# Fitting a nanobody to an ArsR-type helix-turn-helix protein

The site on this target, a bacterial HTH arsR-type domain-containing protein, posed a problem of mixed chemistry. Prolines and aromatic rings lay among acidic and basic side chains and exposed loop backbone, so a binder had to cover nonpolar surface while supplying partners for polar groups stripped of water.

Target sequence: MDLKTATEIGKCLSNETRFQIMEWLKEPEKNFPPHETLKHFNDGVCVTYIQEKAGLSQSTISTYLTNMEKCGLLISTRHGKWSYLKRNENTIGKFIKFLK

Starting nanobody: EVQLVESGGGLVQAGGSLRLFCAASGFDVSIGQMAWLRQAPGKRREWVAYIFKDGRTFYADSVRDRFTISRDNAKNTVSLQMNSLKPEDTAIYFCAARADPDDDDDPGGYPLDHWGQGTQVTVSS

The predicted pose of the binder on its target:
């Protein structure tokens, strides 16, 4: 991980809500209702559930999640019409190593 | 046109109980996902309880074992029984609905697109 990439991750985490989303996604079964059709959280949590828990506008949450994906903190997987988001543990591990 | 109208809010002392009702018109409560959410002063809106089309329920940790969501299909209503109320339960409570026009899609994918105007619950210590 280079300094530019680490700086972009730091910028992304400089918002309390984006930080809170990362914390909620550590334990999706605890923090979110079950998905009805996709009956697991292996590919993450549906965007709509994340928006509802955050309690912010759809445009604000969409911008936040897009930025978090672009900086490498989140992985997006599509099932049907909807995107599911989970933590990118590889990127998080590299960032922690960079800071040590 | 869909309308959701909450009722049953009010002032109650800590440890007391209150029942909220949500009356729906233009929407059949038996075919969608219904929810209660709340917004406390100075805080983000948070979900409280869901009731799914098949009757399964899911609760926020902060209200588990104290609150019960239920549905009366004959009256087209959803209710929230709130027991052992605490001052931190003080909020405006909203009824909301998510219609799933295609049963093939994950209900979590469609937004809560029908909202009531809310009812105030105030719990005094």
């Amino acid at each position: 991980m280079d300094l530019k990439t680490a700086t972009e991750i730091g910028k992304c985490l400089s918002n309390e809500t984006r930080f809170q989303i990362m914390e909620w996604l550590k334990e999706p079964e605890k923090n979110f209702p079950p998905h009805e059709t996709l009956k697991h959280f292996n590919d993450g949590v549906c965007v709509t559930y994340i928006q509802e828990k955050a309690g912010l506008s759809q445009s604000t949450i969409s911008t936040y999640l897009t930025n978090m994906e672009k900086c490498g903190l989140l992985i997006s997987t599509r099932h049907g019409k909807w995107s599911y988001l989970k933590r990118n543990e590889n990127t998080i591990g590299k960032f922690i190593k960079f800071l040590k | 046109e869909v309308q959701l109208v909450e009722s049953g809010g009010g002032l109650v002392q800590a440890g007391g109980s209150l029942r909220l009702f949500c009356a729906a018109s233009g929407f059949d409560v038996s075919i969608g996902q219904m929810a209660w959410l709340r917004q406390a002063p100075g805080k983000r809106r948070e979900w409280v309880a869901y009731i799914f089309k098949d009757g399964r329920t899911f609760y926020a940790d902060s209200v588990r074992d104290r609150f019960t969501i239920s549905r009366d299909n004959a009256k087209n209503t959803v209710s929230l029984q709130m027991n052992s109320l605490k001052p931190e339960d003080t909020a405006i409570y909203f009824c909301a609905a998510r219609a799933d026009p295609d049963d093939d899609d994950d209900p979590g994918g469609y937004p809560l697109d029908h909202w009531g105007q809310g009812t105030q619950v105030t719990v005094s210590s």

All structures and binding outcomes here came from computed predictions, with nothing measured. Residues are numbered sequentially along each chain, and every substitution was in the binder.

## Phe58Trp and Tyr110Pro

Phe58Trp with Tyr110Pro left predicted binding about unchanged, and the starting design remained the running best. In CDR2, tryptophan lay against target Pro33 and Pro34, as phenylalanine had, but missed Phe32. In CDR3, proline gave up the tyrosine's hydrogen bond to target Lys81 and most of its packing on Trp82. The substitutions may have been neutral or may have cancelled out.

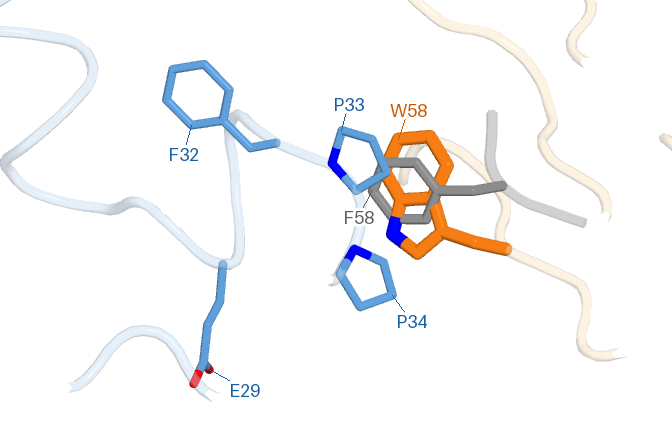
Phe58Trp beside target Phe32, Pro33 and Pro34, with the old side chain gray, the new one orange and target residues blue. The close-ups each come from a single predicted structure, whose polar contacts are dashed; the discussion ignores those that don't recur across predictions.

## Leu112Lys

Leu112Lys came out behind in the prediction. This CDR3 leucine had rested against target Glu52. Lysine might seem a natural partner for glutamate, but the variant could not be placed reliably, suggesting that nonpolar packing mattered more here than an opposite charge.

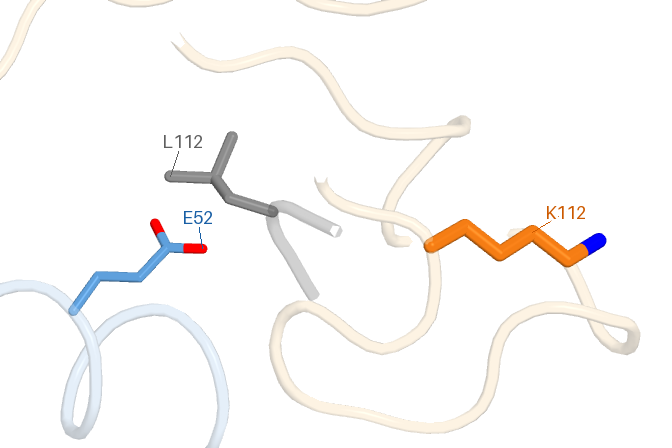
Leu112Lys near target Glu52, overlaid on the earlier design's pose.

## Arg98Gly and Asp105Gln

Together, Arg98Gly and Asp105Gln were expected to reduce affinity. Both removed CDR3 charges that had formed salt bridges, Arg98 with target Glu52 and Asp105 with target Lys81. Losing those pairings was a plausible cause, although no dependable structure emerged to show it.

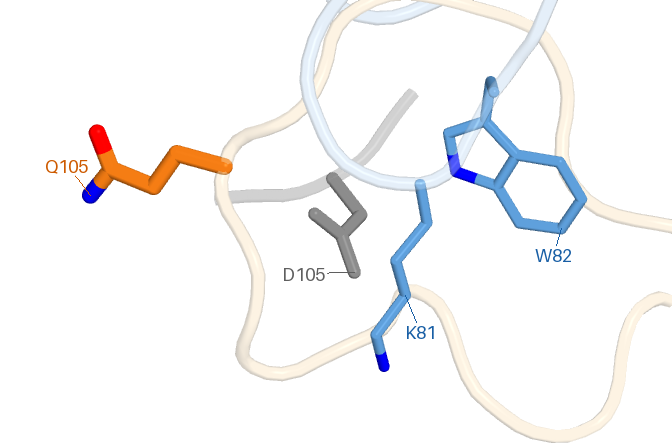
Asp105Gln with target Lys81 and Trp82.

## Arg98Lys and Leu112Arg

The variant carrying Arg98Lys and Leu112Arg was less likely to bind, by the model. Both original residues had met target Glu52, one by charge and the other by packing. The new arrangement was uncertain, but extra positive charge apparently could not replace that fit.

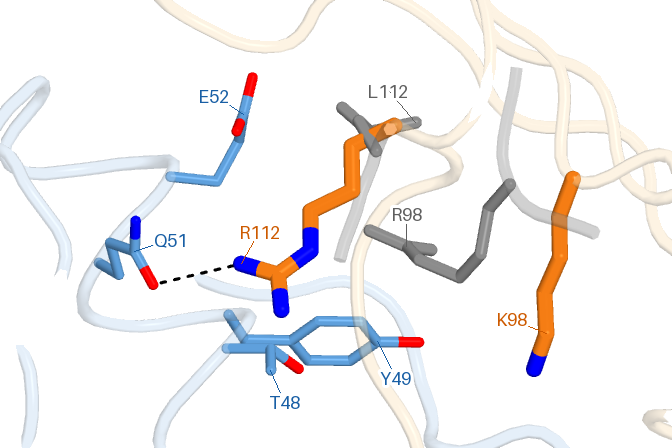
Arg98Lys and Leu112Arg near target Thr48, Tyr49, Gln51 and Glu52.

## Phe52Tyr and Gly108Asp

Predicted binding improved with Phe52Tyr and Gly108Asp, and both entered the running best. In CDR2, tyrosine kept the packing on target Pro34, hydrogen-bonded to its backbone and extended to His35 and Glu36.

In CDR3, glycine had offered a backbone hydrogen bond to target Thr48. Aspartate instead bonded to the target backbone at Glu36, Thr37 and Leu38, and to the side chains of Thr37 and Tyr84. A carboxylate suits such a cluster of amide and hydroxyl donors, though either substitution could have supplied the gain.

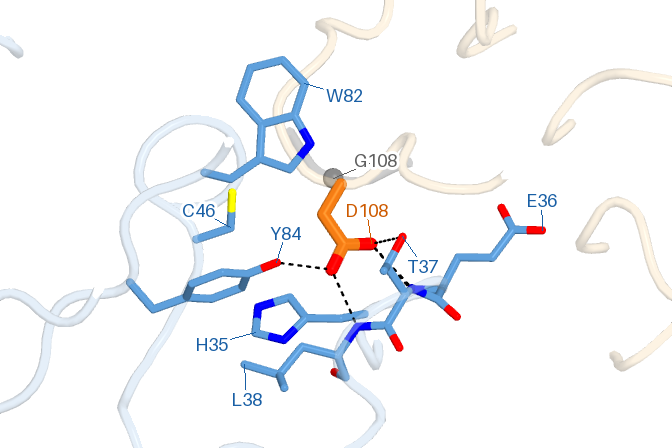
Gly108Asp among target His35, Glu36, Thr37, Leu38, Cys46 and Tyr84.

## Arg56Tyr and Tyr110Val

Arg56Tyr with Tyr110Val fell behind the new running best in the prediction. Binder position 56, in CDR2, moved from target Lys39 to Pro34, ending a close approach of like charges. Valine lost the hydrogen bond to target Lys81 and only grazed Trp82, which may have outweighed any electrostatic relief.

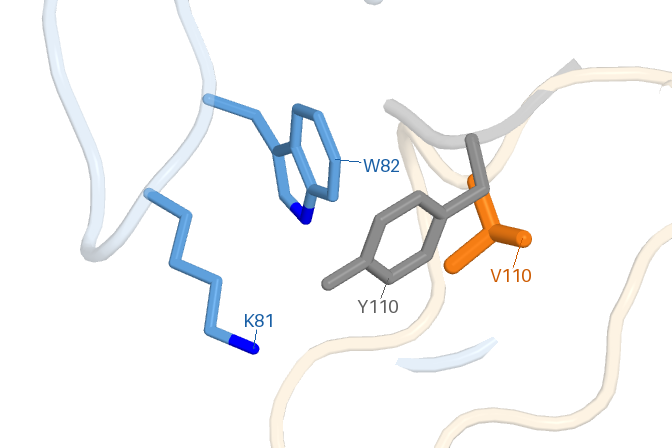
Tyr110Val beside target Lys81 and Trp82.

## Phe58Leu and Asp104Tyr

Combining Phe58Leu and Asp104Tyr sharply reduced predicted binding. The phenylalanine had covered target Pro34, and the CDR3 aspartate had formed a salt bridge with target Lys81. Without a trustworthy model of the new complex, the costs of losing the ring and the charge remained unclear.

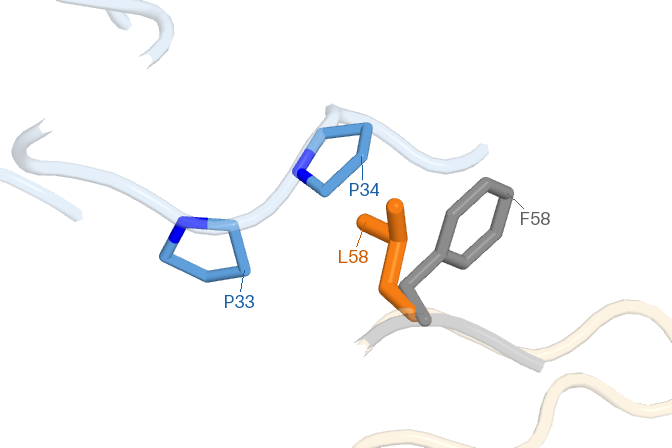
Phe58Leu near target Pro33 and Pro34, overlaid on the earlier design's pose.

## Asp108Asn

Asp108Asn alone was expected to reduce affinity. Asparagine kept the bond to the backbone of target Glu36 but lost those to Thr37, Leu38 and Tyr84, engaging Thr48 and Tyr49 instead. Since the two side chains are similar in size, this pocket probably favored the carboxylate's charge and extra acceptor oxygen.

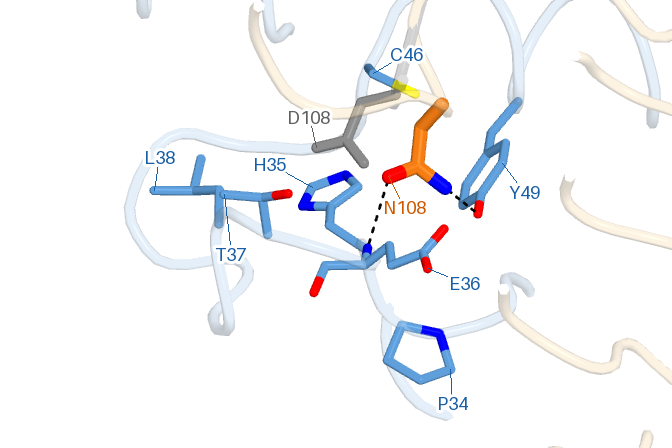
Asp108Asn with target His35, Glu36, Thr37, Leu38 and Tyr49.

## Phe58Ile

Phe58Ile made little difference to predicted binding and was not kept. Isoleucine sat against target Pro34 as phenylalanine had, suggesting that this contact did not strictly require an aromatic ring.

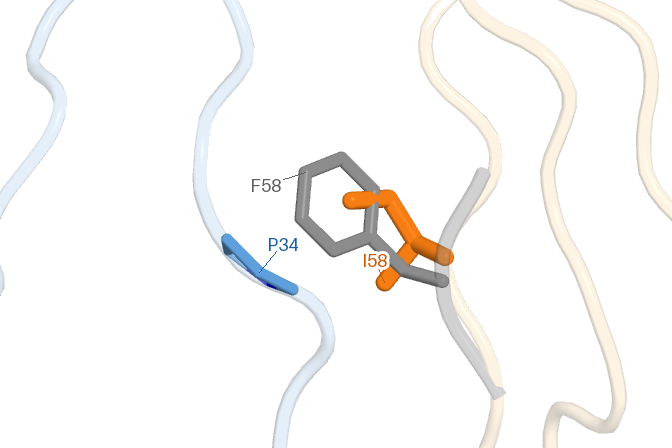
Phe58Ile beside target Pro34.

## Asp54Ser and Arg98Lys

With Asp54Ser and Arg98Lys, the prediction was about level and the running best stood. The CDR2 aspartate had only brushed target Glu36, and serine found no lasting partner. Lysine lost the arginine's salt bridge to target Glu52 and most of its packing on Tyr49. The contacts did not explain why this cost so little.

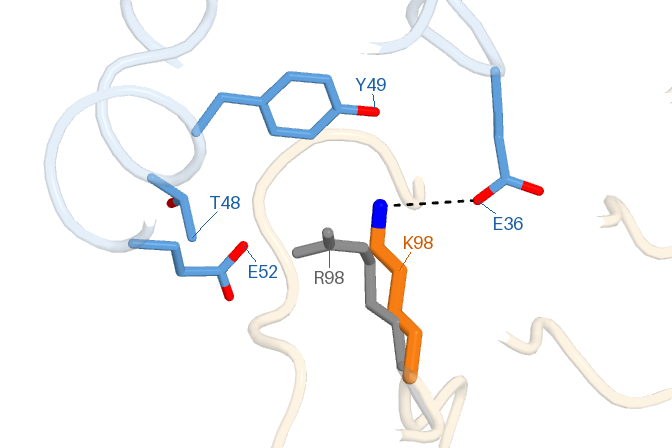
Arg98Lys near target Glu36, Thr48, Tyr49 and Glu52.

## Lys53His and Asp106Leu

Lys53His plus Asp106Leu made binding less likely, by the model. In CDR2, histidine preserved the contacts with target Glu36 and added a hydrogen bond. In CDR3, leucine lay against target Thr37, His79 and Trp82 but could not reproduce the aspartate's side-chain bonds to Thr37, Trp82 and the Lys81 backbone. That polar loss seemed the likelier cause.

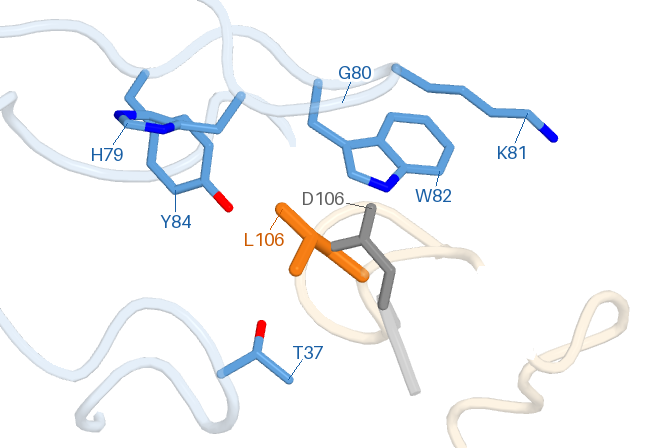
Asp106Leu among target Thr37, His79, Lys81 and Trp82.

## Phe58Trp

On its own, Phe58Trp came out ahead in the prediction and was carried forward. Phenylalanine in the running best had reached only target Pro34, whereas the broader indole covered Pro33 too. Proline rings stack well on aromatic faces, which probably explained the gain. Tyr110Pro may have masked this benefit earlier, although the surrounding sequence also differed then.

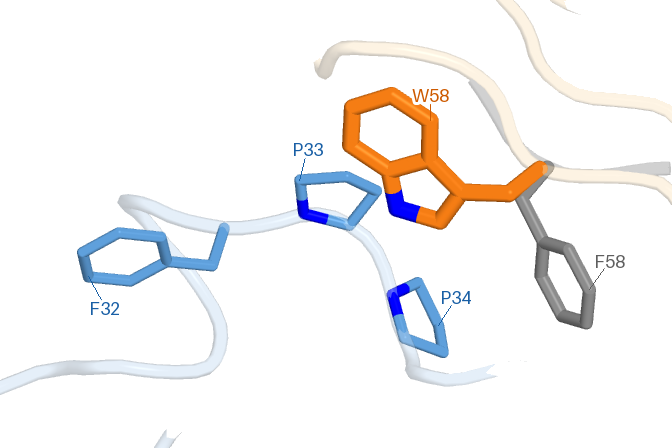
Phe58Trp with target Phe32, Pro33 and Pro34.

## Asp28Thr and Pro107Met

Asp28Thr and Pro107Met were expected to enhance affinity, and both joined the running best. Binder position 28, in CDR1, had no persistent target contact before or after. In CDR3, methionine retained the packing on target Glu36 and added a backbone hydrogen bond to Thr37. Replacing proline frees a backbone amide and relaxes a loop, which may have helped, but an indirect effect of Asp28Thr could not be excluded.

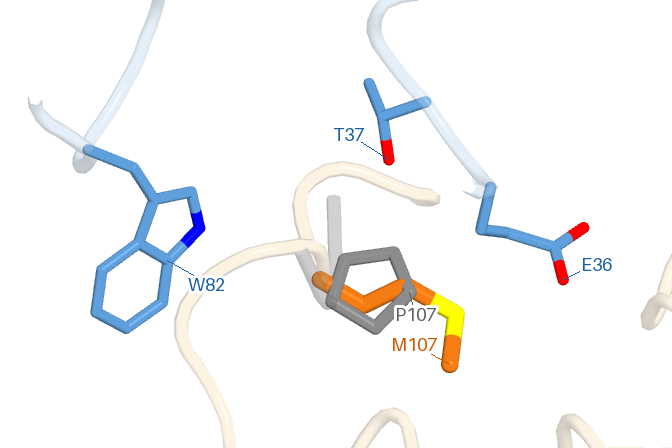
Pro107Met near target Glu36, Thr37 and Trp82.

## Asp106Leu and Gly109Glu

Asp106Leu with Gly109Glu came out far behind in the prediction. Leucine lost the aspartate's hydrogen bonds to target Lys81 and Trp82 and scarcely reached that surface. Further along CDR3, glutamate leaned on target Trp82, and the glycine's backbone bond to Thr48 disappeared. Together, the substitutions may have unseated the loop.

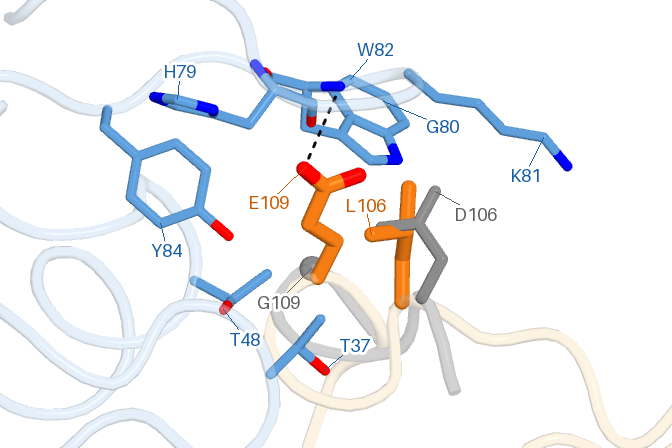
Asp106Leu and Gly109Glu with target Thr37, Thr48, Lys81 and Trp82.

## Tyr50Trp and Arg56Glu

Predicted binding dropped steeply with Tyr50Trp and Arg56Glu. In CDR2, tryptophan touched target Pro33 just as tyrosine had. The arginine had by now formed hydrogen bonds to the backbone of target His35 and Glu36, while glutamate held no stable contact, even with the oppositely charged target Lys39. The lost bonds, the bulkier ring or both may have been responsible.

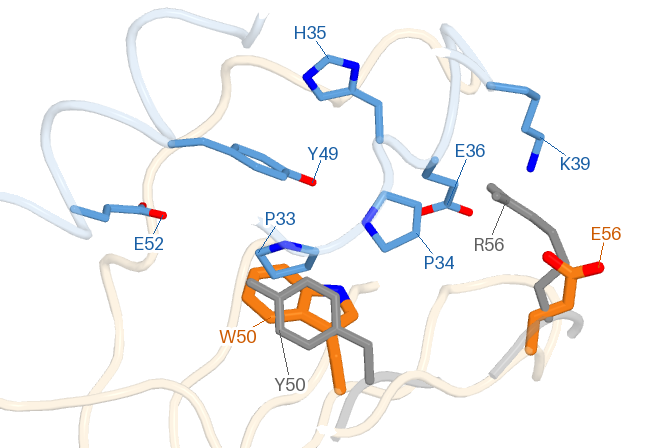
Tyr50Trp and Arg56Glu near target Pro33, His35, Glu36 and Lys39.

## Arg56Phe and Asp106Ser

The model rated Arg56Phe with Asp106Ser less likely to bind. Phenylalanine stayed against target Lys39 but could not donate the arginine's hydrogen bonds. Serine kept the bonds to target Trp82 while losing contact with Gly80 and Lys81. Each replacement appeared to do only part of the original residue's job.

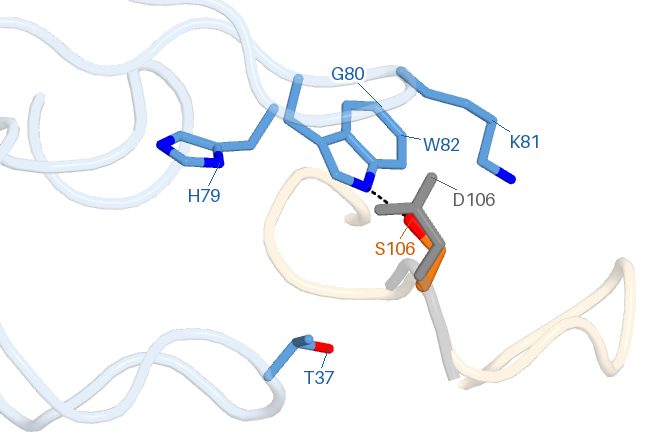
Asp106Ser beside target Gly80, Lys81 and Trp82.

## Arg56Lys and Leu112Pro

Arg56Lys and Leu112Pro together were expected to reduce affinity greatly. No reliable binding geometry was found, leaving only the old contacts as a guide. Lysine lacks the forked donor group that arginine had offered the backbone of target His35 and Glu36. Proline may have disrupted both the packing and the backbone hydrogen bond that leucine had made with target Glu52.

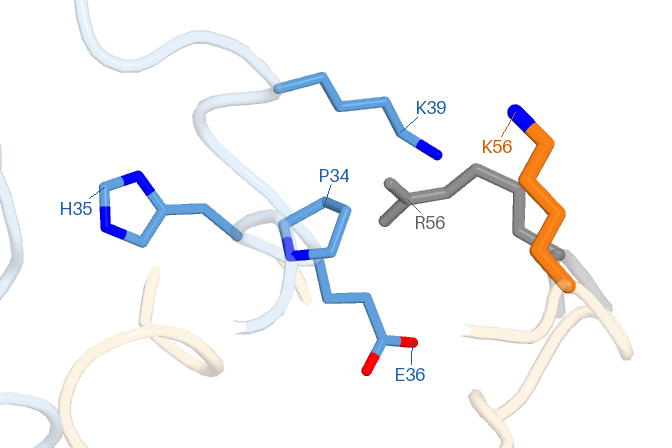
Arg56Lys with target Pro34, His35, Glu36 and Lys39.

## The final design

The overall best carried Asp28Thr, Phe52Tyr, Phe58Trp, Pro107Met and Gly108Asp. It came out far ahead of the start in the prediction, with a confidently modelled interface.

Final sequence: EVQLVESGGGLVQAGGSLRLFCAASGFTVSIGQMAWLRQAPGKRREWVAYIYKDGRTWYADSVRDRFTISRDNAKNTVSLQMNSLKPEDTAIYFCAARADPDDDDDMDGYPLDHWGQGTQVTVSS

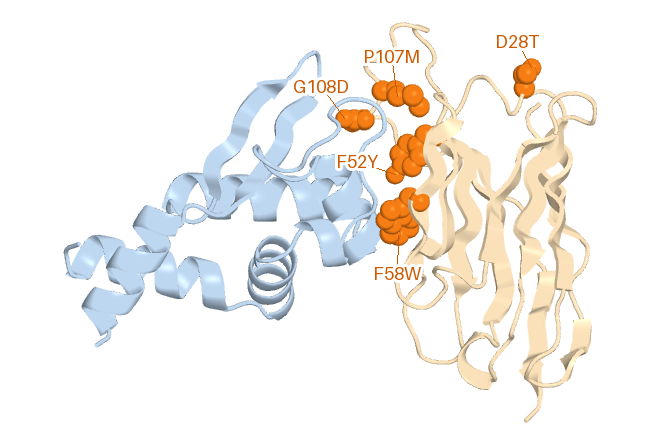
The whole final complex, with the target pale blue, the binder pale orange and side chains that differ from the start as orange spheres.

## What the predictions favored

The predictions favored a binder that gripped the target loop from Pro33 to Lys39. Single substitutions supported two choices: tryptophan at binder position 58 to cover the prolines, and aspartate at 108 to accept hydrogen bonds from the loop and target Tyr84. Binder Tyr52 and Met107 added bonds to the same loop, though neither was tested alone.

Elsewhere, the favored binder kept Arg56 as a donor to the target backbone, and Asp104, Asp106 and aromatic Tyr110 around target Lys81 and Trp82. It also kept small Gly109 by target Thr48 and nonpolar Leu112 against target Glu52. Most of this evidence came from paired substitutions and was less certain.

The predictions argued against trading hydrogen-bonding side chains for hydrophobic ones at binder positions 56 and 106, and against matching charges by proximity alone. Variants with a base at binder position 112, near target Glu52, or an acid at 56, near target Lys39, all came out behind.